# Fitting a nanobody to a DUF1637 surface

A surface that mixes charged side chains, histidines and small nonpolar patches poses a problem of compromise. A binder must cover the greasy parts without stranding the polar ones, and must fit both regular strands and irregular loops. The target here is a DUF1637 domain-containing protein from Bacillota, possibly one domain of a longer chain, and the binder is a 113-residue nanobody. Every structure and binding effect described below is calculated, not measured.

Target sequence: MLGIVKNEIGPIFEGENYKVVKKSASKGDNIPVHNHPGEDIIFSLIKGNVMVHLNEREDYNLRQGDVLNFNGENTISIDFIEDSEIVIVLVKNK

Starting nanobody: QVQLQESGGGLVQPGGSLRLSCAASGTDIRYYLLGWYRQAPGKERELVASIPPDGNTNYAESVEGRFTISRDNVKNTLYLQMNSLKPEDTAMYYCRDIIFDSWGQGTQVTVSS

Predicted complex (target, then binder):
Amino acid sequence: MLGIVKNEIGPIFEGENYKVVKKSASKGDNIPVHNHPGEDIIFSLIKGNVMVHLNEREDYNLRQGDVLNFNGENTISIDFIEDSEIVIVLVKNK
Amino acid sequence: QVQLQESGGGLVQPGGSLRLSCAASGTDIRYYLLGWYRQAPGKERELVASIPPDGNTNYAESVEGRFTISRDNVKNTLYLQMNSLKPEDTAMYYCRDIIFDSWGQGTQVTVSS
Repeated sequence: MLGIVKNEIGPIFEGENYKVVKKSASKGDNIPVHNHPGEDIIFSLIKGNVMVHLNEREDYNLRQGDVLNFNGENTISIDFIEDSEIVIVLVKNK
Repeated sequence: QVQLQESGGGLVQPGGSLRLSCAASGTDIRYYLLGWYRQAPGKERELVASIPPDGNTNYAESVEGRFTISRDNVKNTLYLQMNSLKPEDTAMYYCRDIIFDSWGQGTQVTVSS
């Protein structure tokens, strides 16, 4: 088979230089401040509404279909404004 | 794949202390957002404390000043020091890799006289 389709919650793909995780969260949940040293982050909002805080100073209100890219040396925290599903791709850089 | 194993739970009187341990294998925990969650009977799991790679810890309001999350990167182990325990701290306690959704099996903490 040339491709693999996955939609389950949790880690879904892991290659040599990347990881893909799908997360589901309820309204009012949060992911506390953290970073991903050595990785570029691609954050896709599949469903719902979230507020992303980068370096505790830049705020990004994401809605369905939005994709956010940032360098993982920056910190991130996430507030779930609605029940949401997200896909996070973590790609090694250097 | 991270595998997580909690230990250190038990029965303790109000005002007592316990130290929970979470041994991790399969990866180096210093690069991960780790946390302790708890679930009391009839309630949902709730975040108690978290520690990100830079060490800037976070706590639930109900435990702040009483609980301390820490990690030993050499032993690849996460800790929760619980002081001044109260009956409402009675719960099953779980460690979690918050981003990748790996959970331990849990360890029971019971605070009663």

Residues are numbered sequentially along each chain, without an antibody numbering scheme. Each round changes the best design so far, called the reference, and is judged against it. CDR1, CDR2 and CDR3 are the nanobody's three binding loops.

## CDR3 and the edge of CDR2

Round 1 combines S50R, I99T and F100T. The binder's S50, in CDR2, rests against target P32. In CDR3, I99 makes a backbone hydrogen bond to target K23 and lies against target H34, while F100 covers target K19 and V21. The set is predicted to destabilize the complex greatly, and the reference stays. No reliable binding arrangement emerges. Two threonines offer much less nonpolar surface, and arginine adds bulk and charge, but these effects cannot be separated.

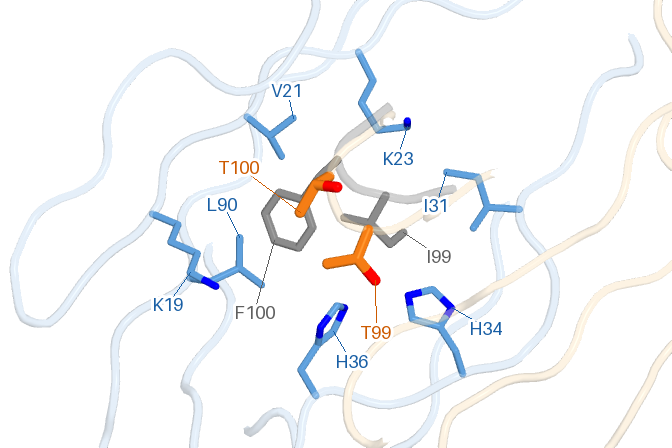
I99T and F100T, laid onto the earlier pose near target V21, K23 and H34, with old side chains gray, new ones orange and target residues blue. Dashes in these pictures mark polar contacts in a single prediction; the text goes by what most predictions agree on, which may be fewer bonds.

Round 2 pairs S50W with I99D, again replacing the serine beside target P32 and the isoleucine at target K23 and H34. Destabilization is predicted, and the pair is dropped. The variant's placement is uncertain. Tryptophan may be hard to accommodate, or aspartate may be costly to shield from water.

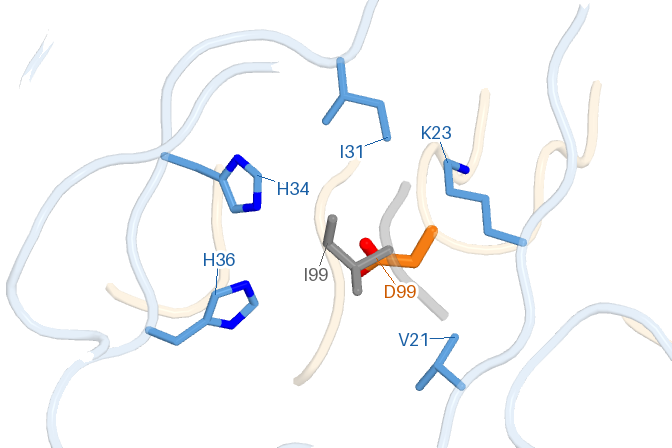
I99D, shown with target K23, I31 and H34.

## CDR1 and CDR2 beside the histidine loop

Round 3 makes Y31R in CDR1, where the tyrosine has no consistent target contact, and P52A in CDR2, where the proline leans on target H34. Together they are predicted to stabilize the complex, and both enter the reference. R31 also lacks a steady partner, A52 keeps the contact with target H34, and binder D54 now meets target N35. Removing the proline may let CDR2 settle differently, although neither change is tested alone.

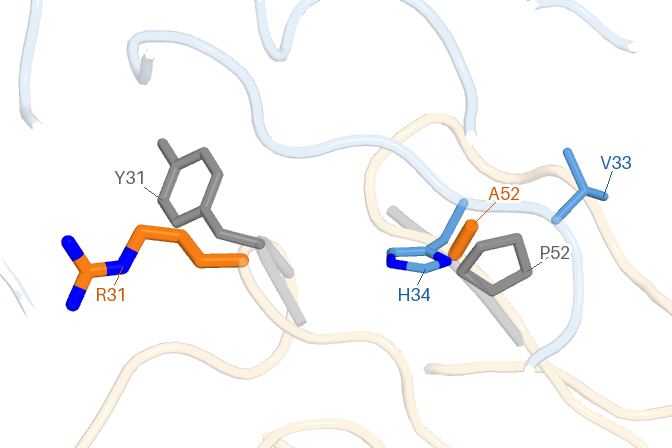
P52A and Y31R, shown with target V33 and H34.

Round 4 alters CDR2 with S50L, D54Y and N56I. The old side chains respectively graze target P32, lie against target N35 and brush target V33. The prediction is a large destabilization, so the reference stands. With no trustworthy pose to inspect, one can only suspect that three larger, more hydrophobic residues suit this partly polar edge poorly.

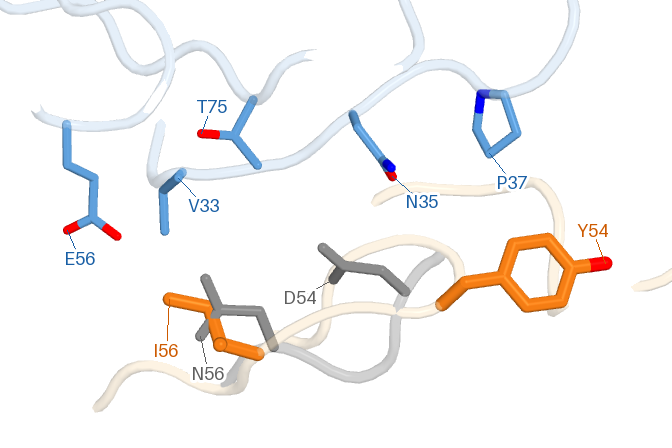
D54Y and N56I, laid onto the earlier pose near target V33, N35 and E56.

## CDR3 along the target's strand

Round 5 tests I98M alone. Binder I98 hydrogen-bonds through its backbone to target K23. This change is predicted to destabilize the complex severely and is not kept. The binder no longer has a well-defined position. Methionine has the same backbone groups, so the contact does not explain the loss, though the β-branched isoleucine may help hold the loop extended in this design.

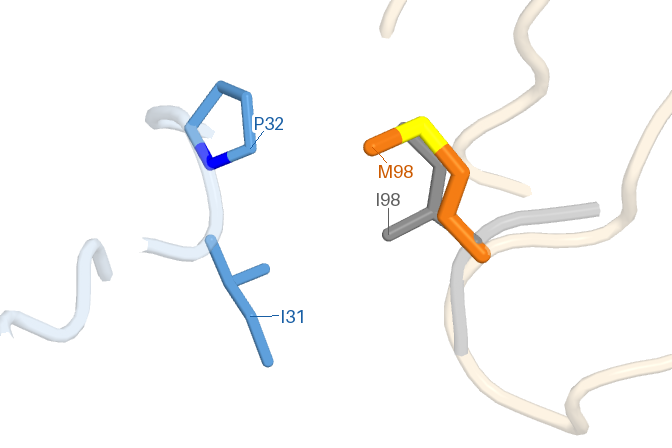
I98M, shown with target I31 and P32.

In round 6, I99A shortens a side chain that touches target I31 and H34, at a position whose backbone bonds to target K23. A large destabilization is predicted, and the reference is unchanged. No dependable pose results, perhaps because this arrangement relies on the isoleucine's nonpolar bulk.

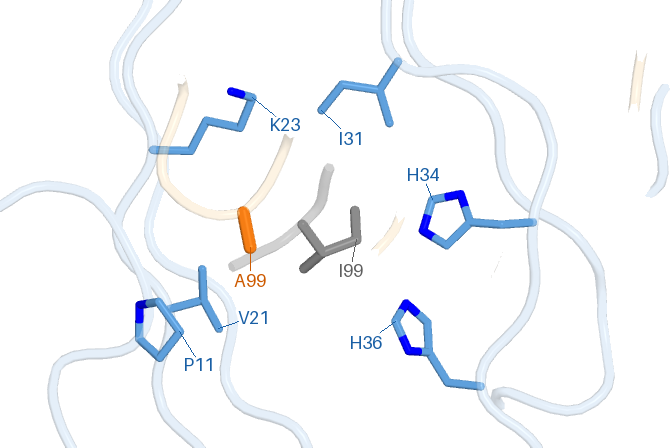
I99A, shown with target K23, I31 and H34.

Round 7 combines I99A with L33P in CDR1 and N56R in CDR2. Beforehand, binder L33 rests on target H34, N56 skims target V33, and I99 has the contacts just described. The trio is predicted to stabilize the complex and becomes the reference.

The binder shifts on the target. Its P33 lies against target P32 and H34, R56 forms a salt bridge with target E56, and A99 retains the backbone bond and the contact with target H34. Binder Y32 gains target H34 and H36, and binder P53 trades target P37 for H34. Binder A52 and D54 lose their contacts with target H34 and N35, respectively. The alanine that was costly alone is acceptable here, probably because the new pose draws support from elsewhere. How the credit divides remains unknown.

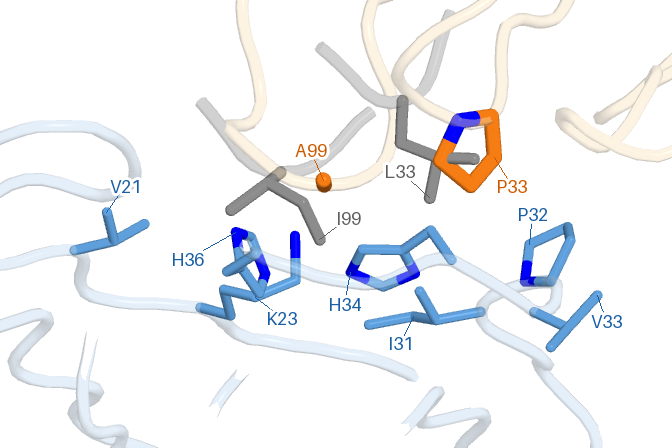
I99A and L33P, shown with target K23, P32 and H34.

Round 8 returns to I98M. Binder I98 now lies against target I31 and P32 as well as bonding to target K23. This time the change is predicted to stabilize the complex, and it is carried forward. M98 keeps all those contacts, while binder Y32 leaves target H34. A flexible methionine may fit the nonpolar patch better in the shifted pose. Taken with round 5, this shows that a change's predicted effect depends on the design that receives it.

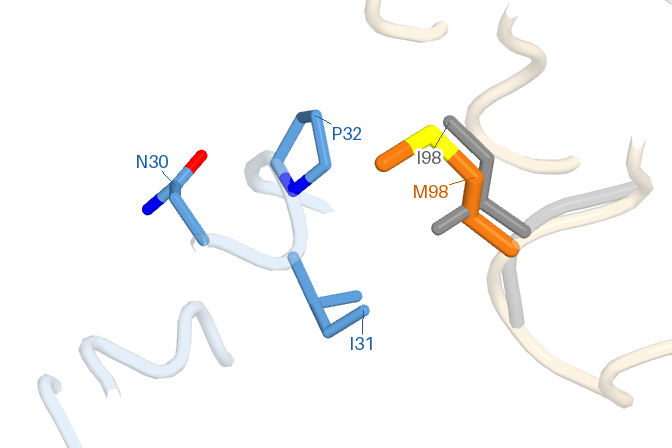
I98M, shown with target N30, I31 and P32.

Round 9 makes D101I in CDR3. The aspartate touches target I9 and K23 and forms a salt bridge with that lysine. The complex is predicted to be strongly destabilized, so D101 stays. The variant cannot be placed reliably. Isoleucine cannot pair with a charge, and the aspartate may also offset the repulsion between target K23 and nearby binder R96.

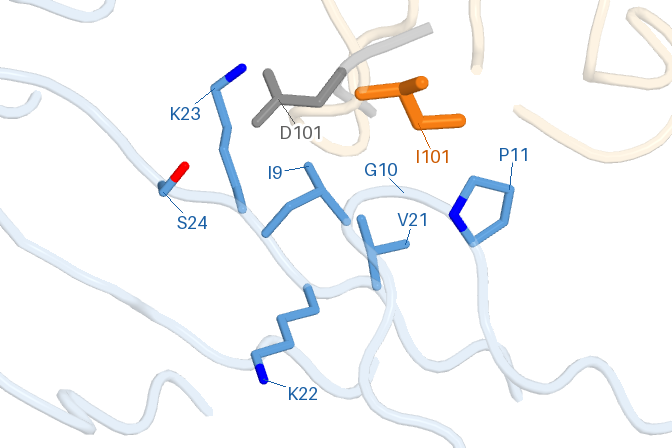
D101I, shown with target I9 and K23.

## Around the target's proline and glutamate

Round 10 tries S50H, replacing the serine that only grazes target P32. Predicted stability is essentially unchanged, and the reference keeps serine. H50 lies more fully against target P32 and hydrogen-bonds to target N30. Target D29 also gains a hydrogen bond from binder Y37 and a salt bridge from binder R96. These polar contacts may only repay the cost of displacing water from the groups involved.

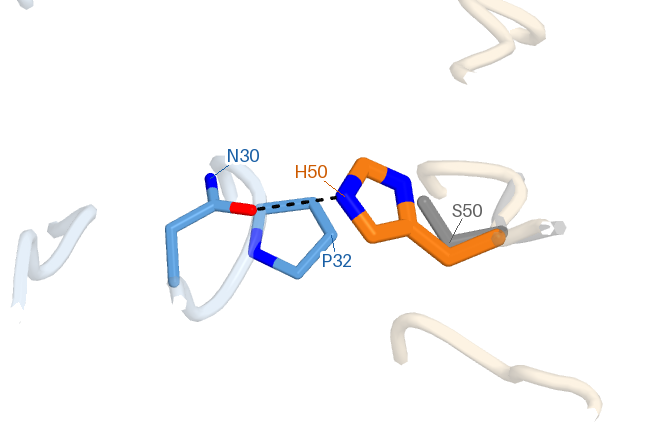
S50H, shown with target N30 and P32.

Round 11 brings together Y32R, P33I and D101G. Binder Y32 touches target H36, P33 sits against target P32 and H34, and D101 contacts target I9 and pairs with target K23. The combination is predicted to destabilize the complex sharply and is discarded. No credible pose is found. Losing the aspartate could suffice, as round 9 suggests, but the CDR1 changes may contribute.

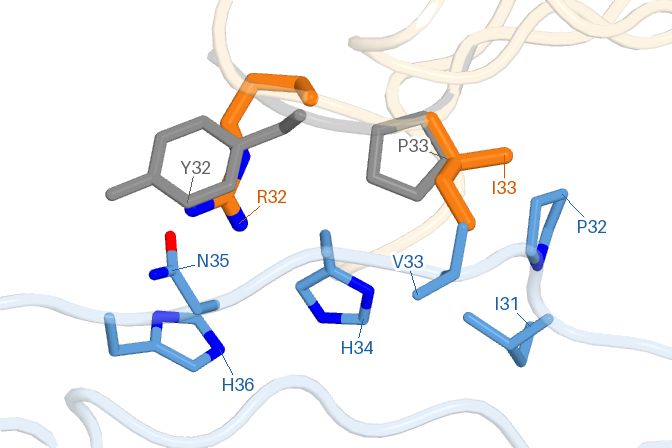
P33I and Y32R, laid onto the earlier pose near target P32, H34 and H36.

Round 12 makes R56Y, replacing the binder arginine that pairs with target E56. This is predicted to destabilize the complex, and arginine is retained. The tyrosine finds no lasting partner. Because the change stands alone, it supports the inference that the salt bridge is useful.

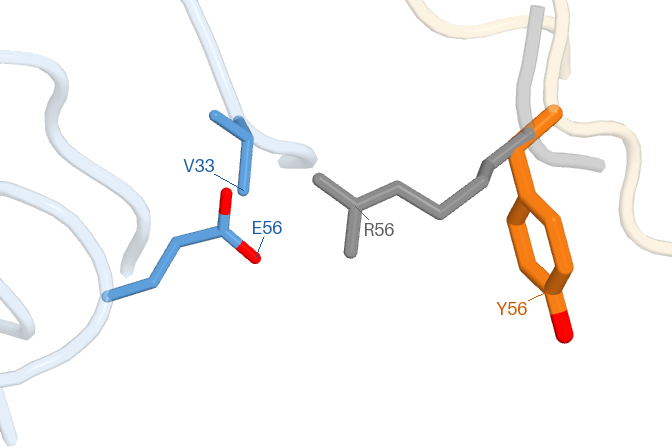
R56Y, shown with target V33 and E56.

Round 13 tests P33N, at the binder proline nestled against target P32 and H34. A major destabilization is predicted, leaving the reference as it is. The binding arrangement becomes uncertain. Asparagine both frees the backbone and puts a polar amide where a nonpolar ring was, and either could matter.

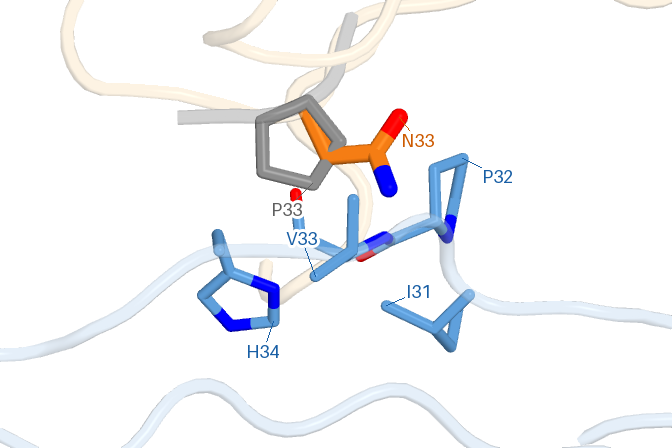
P33N, laid onto the earlier pose near target P32 and H34.

In round 14, D54R reverses the charge of a CDR2 residue that lightly touches target V33. The change is predicted to destabilize the complex greatly and is rejected. R54 only brushes target E56, forming no salt bridge. The contacts do not explain so large a loss, although a second positive charge near binder R56 may be unfavorable.

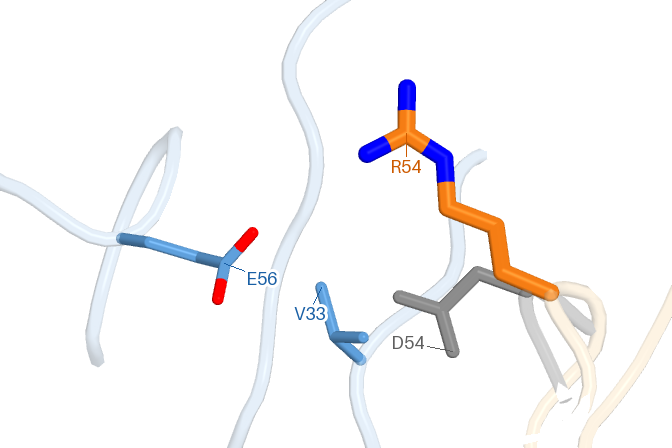
D54R, shown with target V33 and E56.

Round 15 makes A52K, where the binder's alanine just reaches target P32 and V33. Here the prediction is strong destabilization, and alanine remains. K52 presses against target P32 and binder Y32 regains target H34. However, binder R56 loses its salt bridge and M98 loses target I31. The long, charged side chain seems to make its own contact at the expense of more valuable ones.

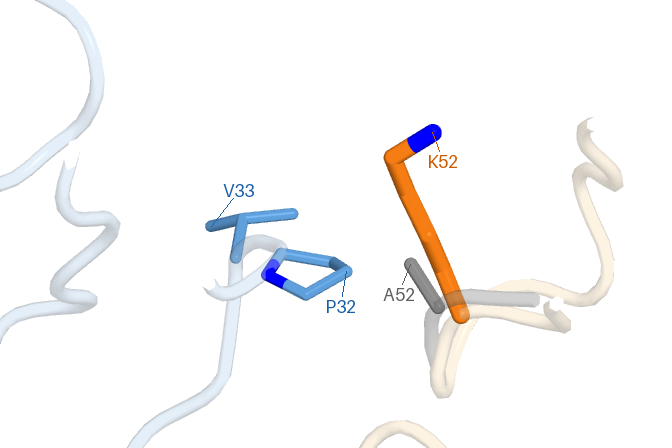
A52K, shown with target P32 and V33.

## CDR1 and its neighbors across the interface

Round 16 introduces Y32L, replacing the binder tyrosine that lies against target H36. It is predicted to stabilize the complex and joins the reference. L32 has no steady target contact, and binder D101 loses its close packing with target I9 and K23 while keeping the salt bridge. The contacts do not account for the gain; leucine may simply suit the shape of CDR1 better.

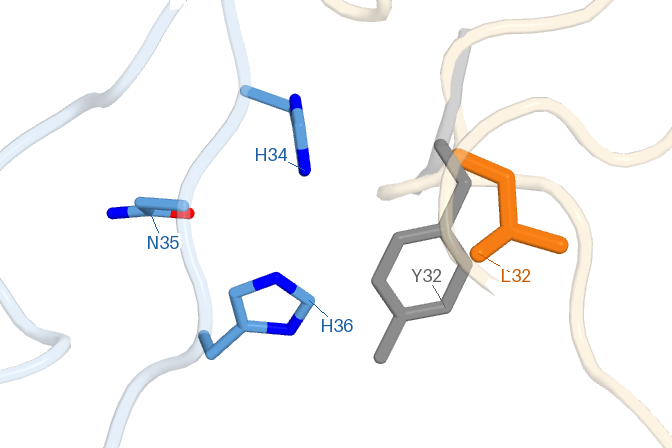
Y32L, shown with target H34, N35 and H36.

Round 17 tests P33Y, exchanging the binder ring that meets target P32 and H34 for an aromatic one. The complex is predicted to be much less stable, so proline is kept. No clear pose emerges. Tyrosine may be too large for the space, and it lacks proline's backbone restraint.

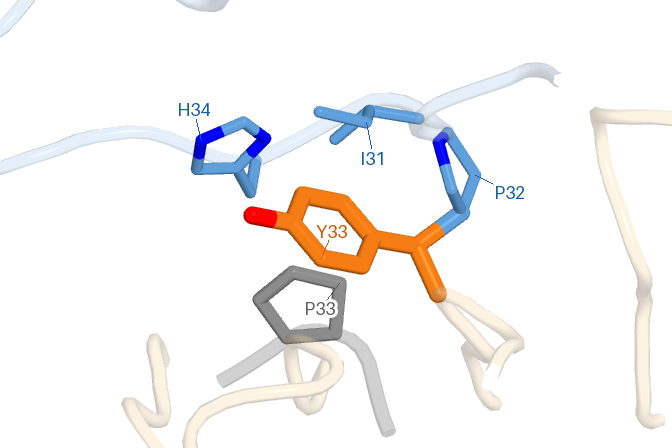
P33Y, shown with target I31, P32 and H34.

Round 18 combines S50N, R96K and F100I. Binder S50 skims target P32, R96 sits near the like charge of target K23, and F100 spans target V21, H36 and L90. The set is predicted to destabilize the complex and is not adopted.

N50 hydrogen-bonds to target N30 and contacts target P32, while K96 grazes target S24. Binder P33, Y37 and D101 gain contacts with target I31, D29 and K23, respectively. Yet I100 reaches only target V21. Reduced coverage of that patch is a plausible cause, though the three changes are not separated.

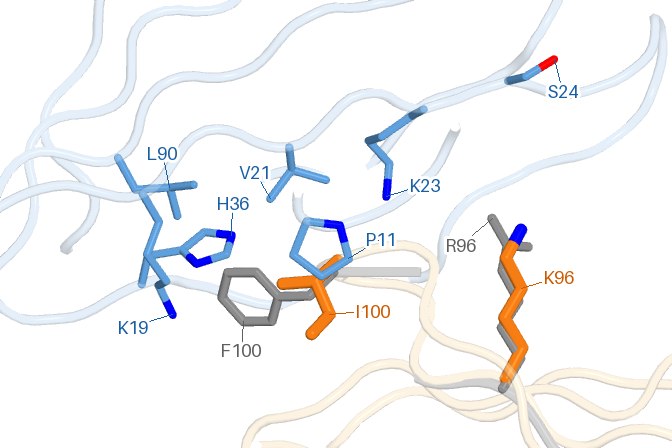
F100I and R96K, shown with target V21, K23, H36 and L90.

Round 19 makes P33G, removing the binder side chain that rests on target P32 and H34. It is predicted to destabilize the complex heavily, and the reference holds. The variant has no dependable pose. Since small, polar and aromatic replacements all fare badly alone, proline probably supplies both a compact contact and a restrained loop.

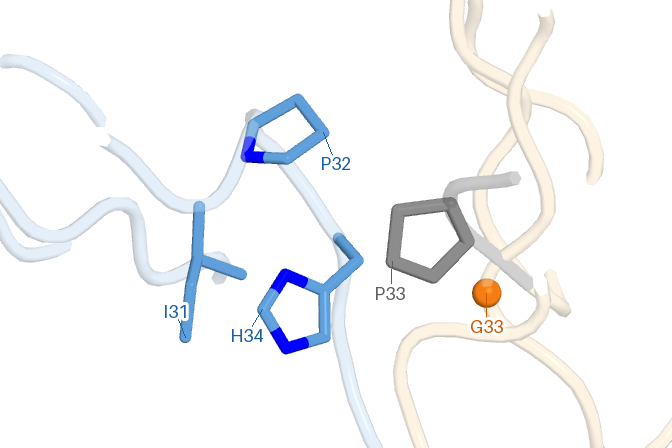
P33G, shown with target I31, P32 and H34.

## The assembled interface

The best design is the reference from round 16, carrying Y31R, Y32L, L33P, P52A, N56R, I98M and I99A. It is predicted to form a far more stable complex than the starting nanobody, and its interface is modelled with confidence.

Final nanobody: QVQLQESGGGLVQPGGSLRLSCAASGTDIRRLPLGWYRQAPGKERELVASIAPDGRTNYAESVEGRFTISRDNVKNTLYLQMNSLKPEDTAMYYCRDMAFDSWGQGTQVTVSS

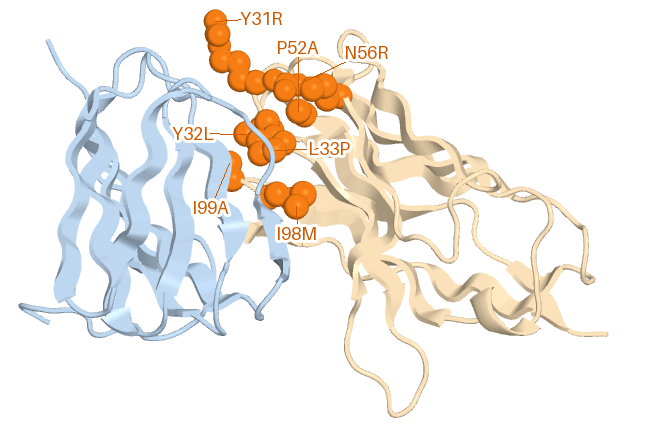
The whole final complex, with the target pale blue, the binder pale orange and side chains that differ from the start as orange spheres.

## What this target wants

The predictions favor a CDR3 that engages target K23 twice over, through backbone hydrogen bonds from binder positions 98 and 99 and a salt bridge from D101. Nonpolar side chains surround this anchor. Binder M98 covers target I31 and P32, and the broad ring of F100 spans target V21, H36 and L90, although its value is never tested alone. Methionine at 98 and alanine at 99 suit the shifted pose but are each costly before it.

At the target's loop, the predictions favor proline at binder position 33, against target P32 and H34. Binder P53 also touches target H34, and R31 reaches target P37. Arginine at binder position 56 supplies the partner for target E56, and leucine is preferred to tyrosine at 32 despite having no steady contact.

The changes to avoid, on these predictions, are replacing binder P33, removing the charge at 56 or 101, and placing long positive side chains at 52 or 54. Extra polar contacts from position 50 bring no predicted gain, so an added contact should always be weighed against what it displaces.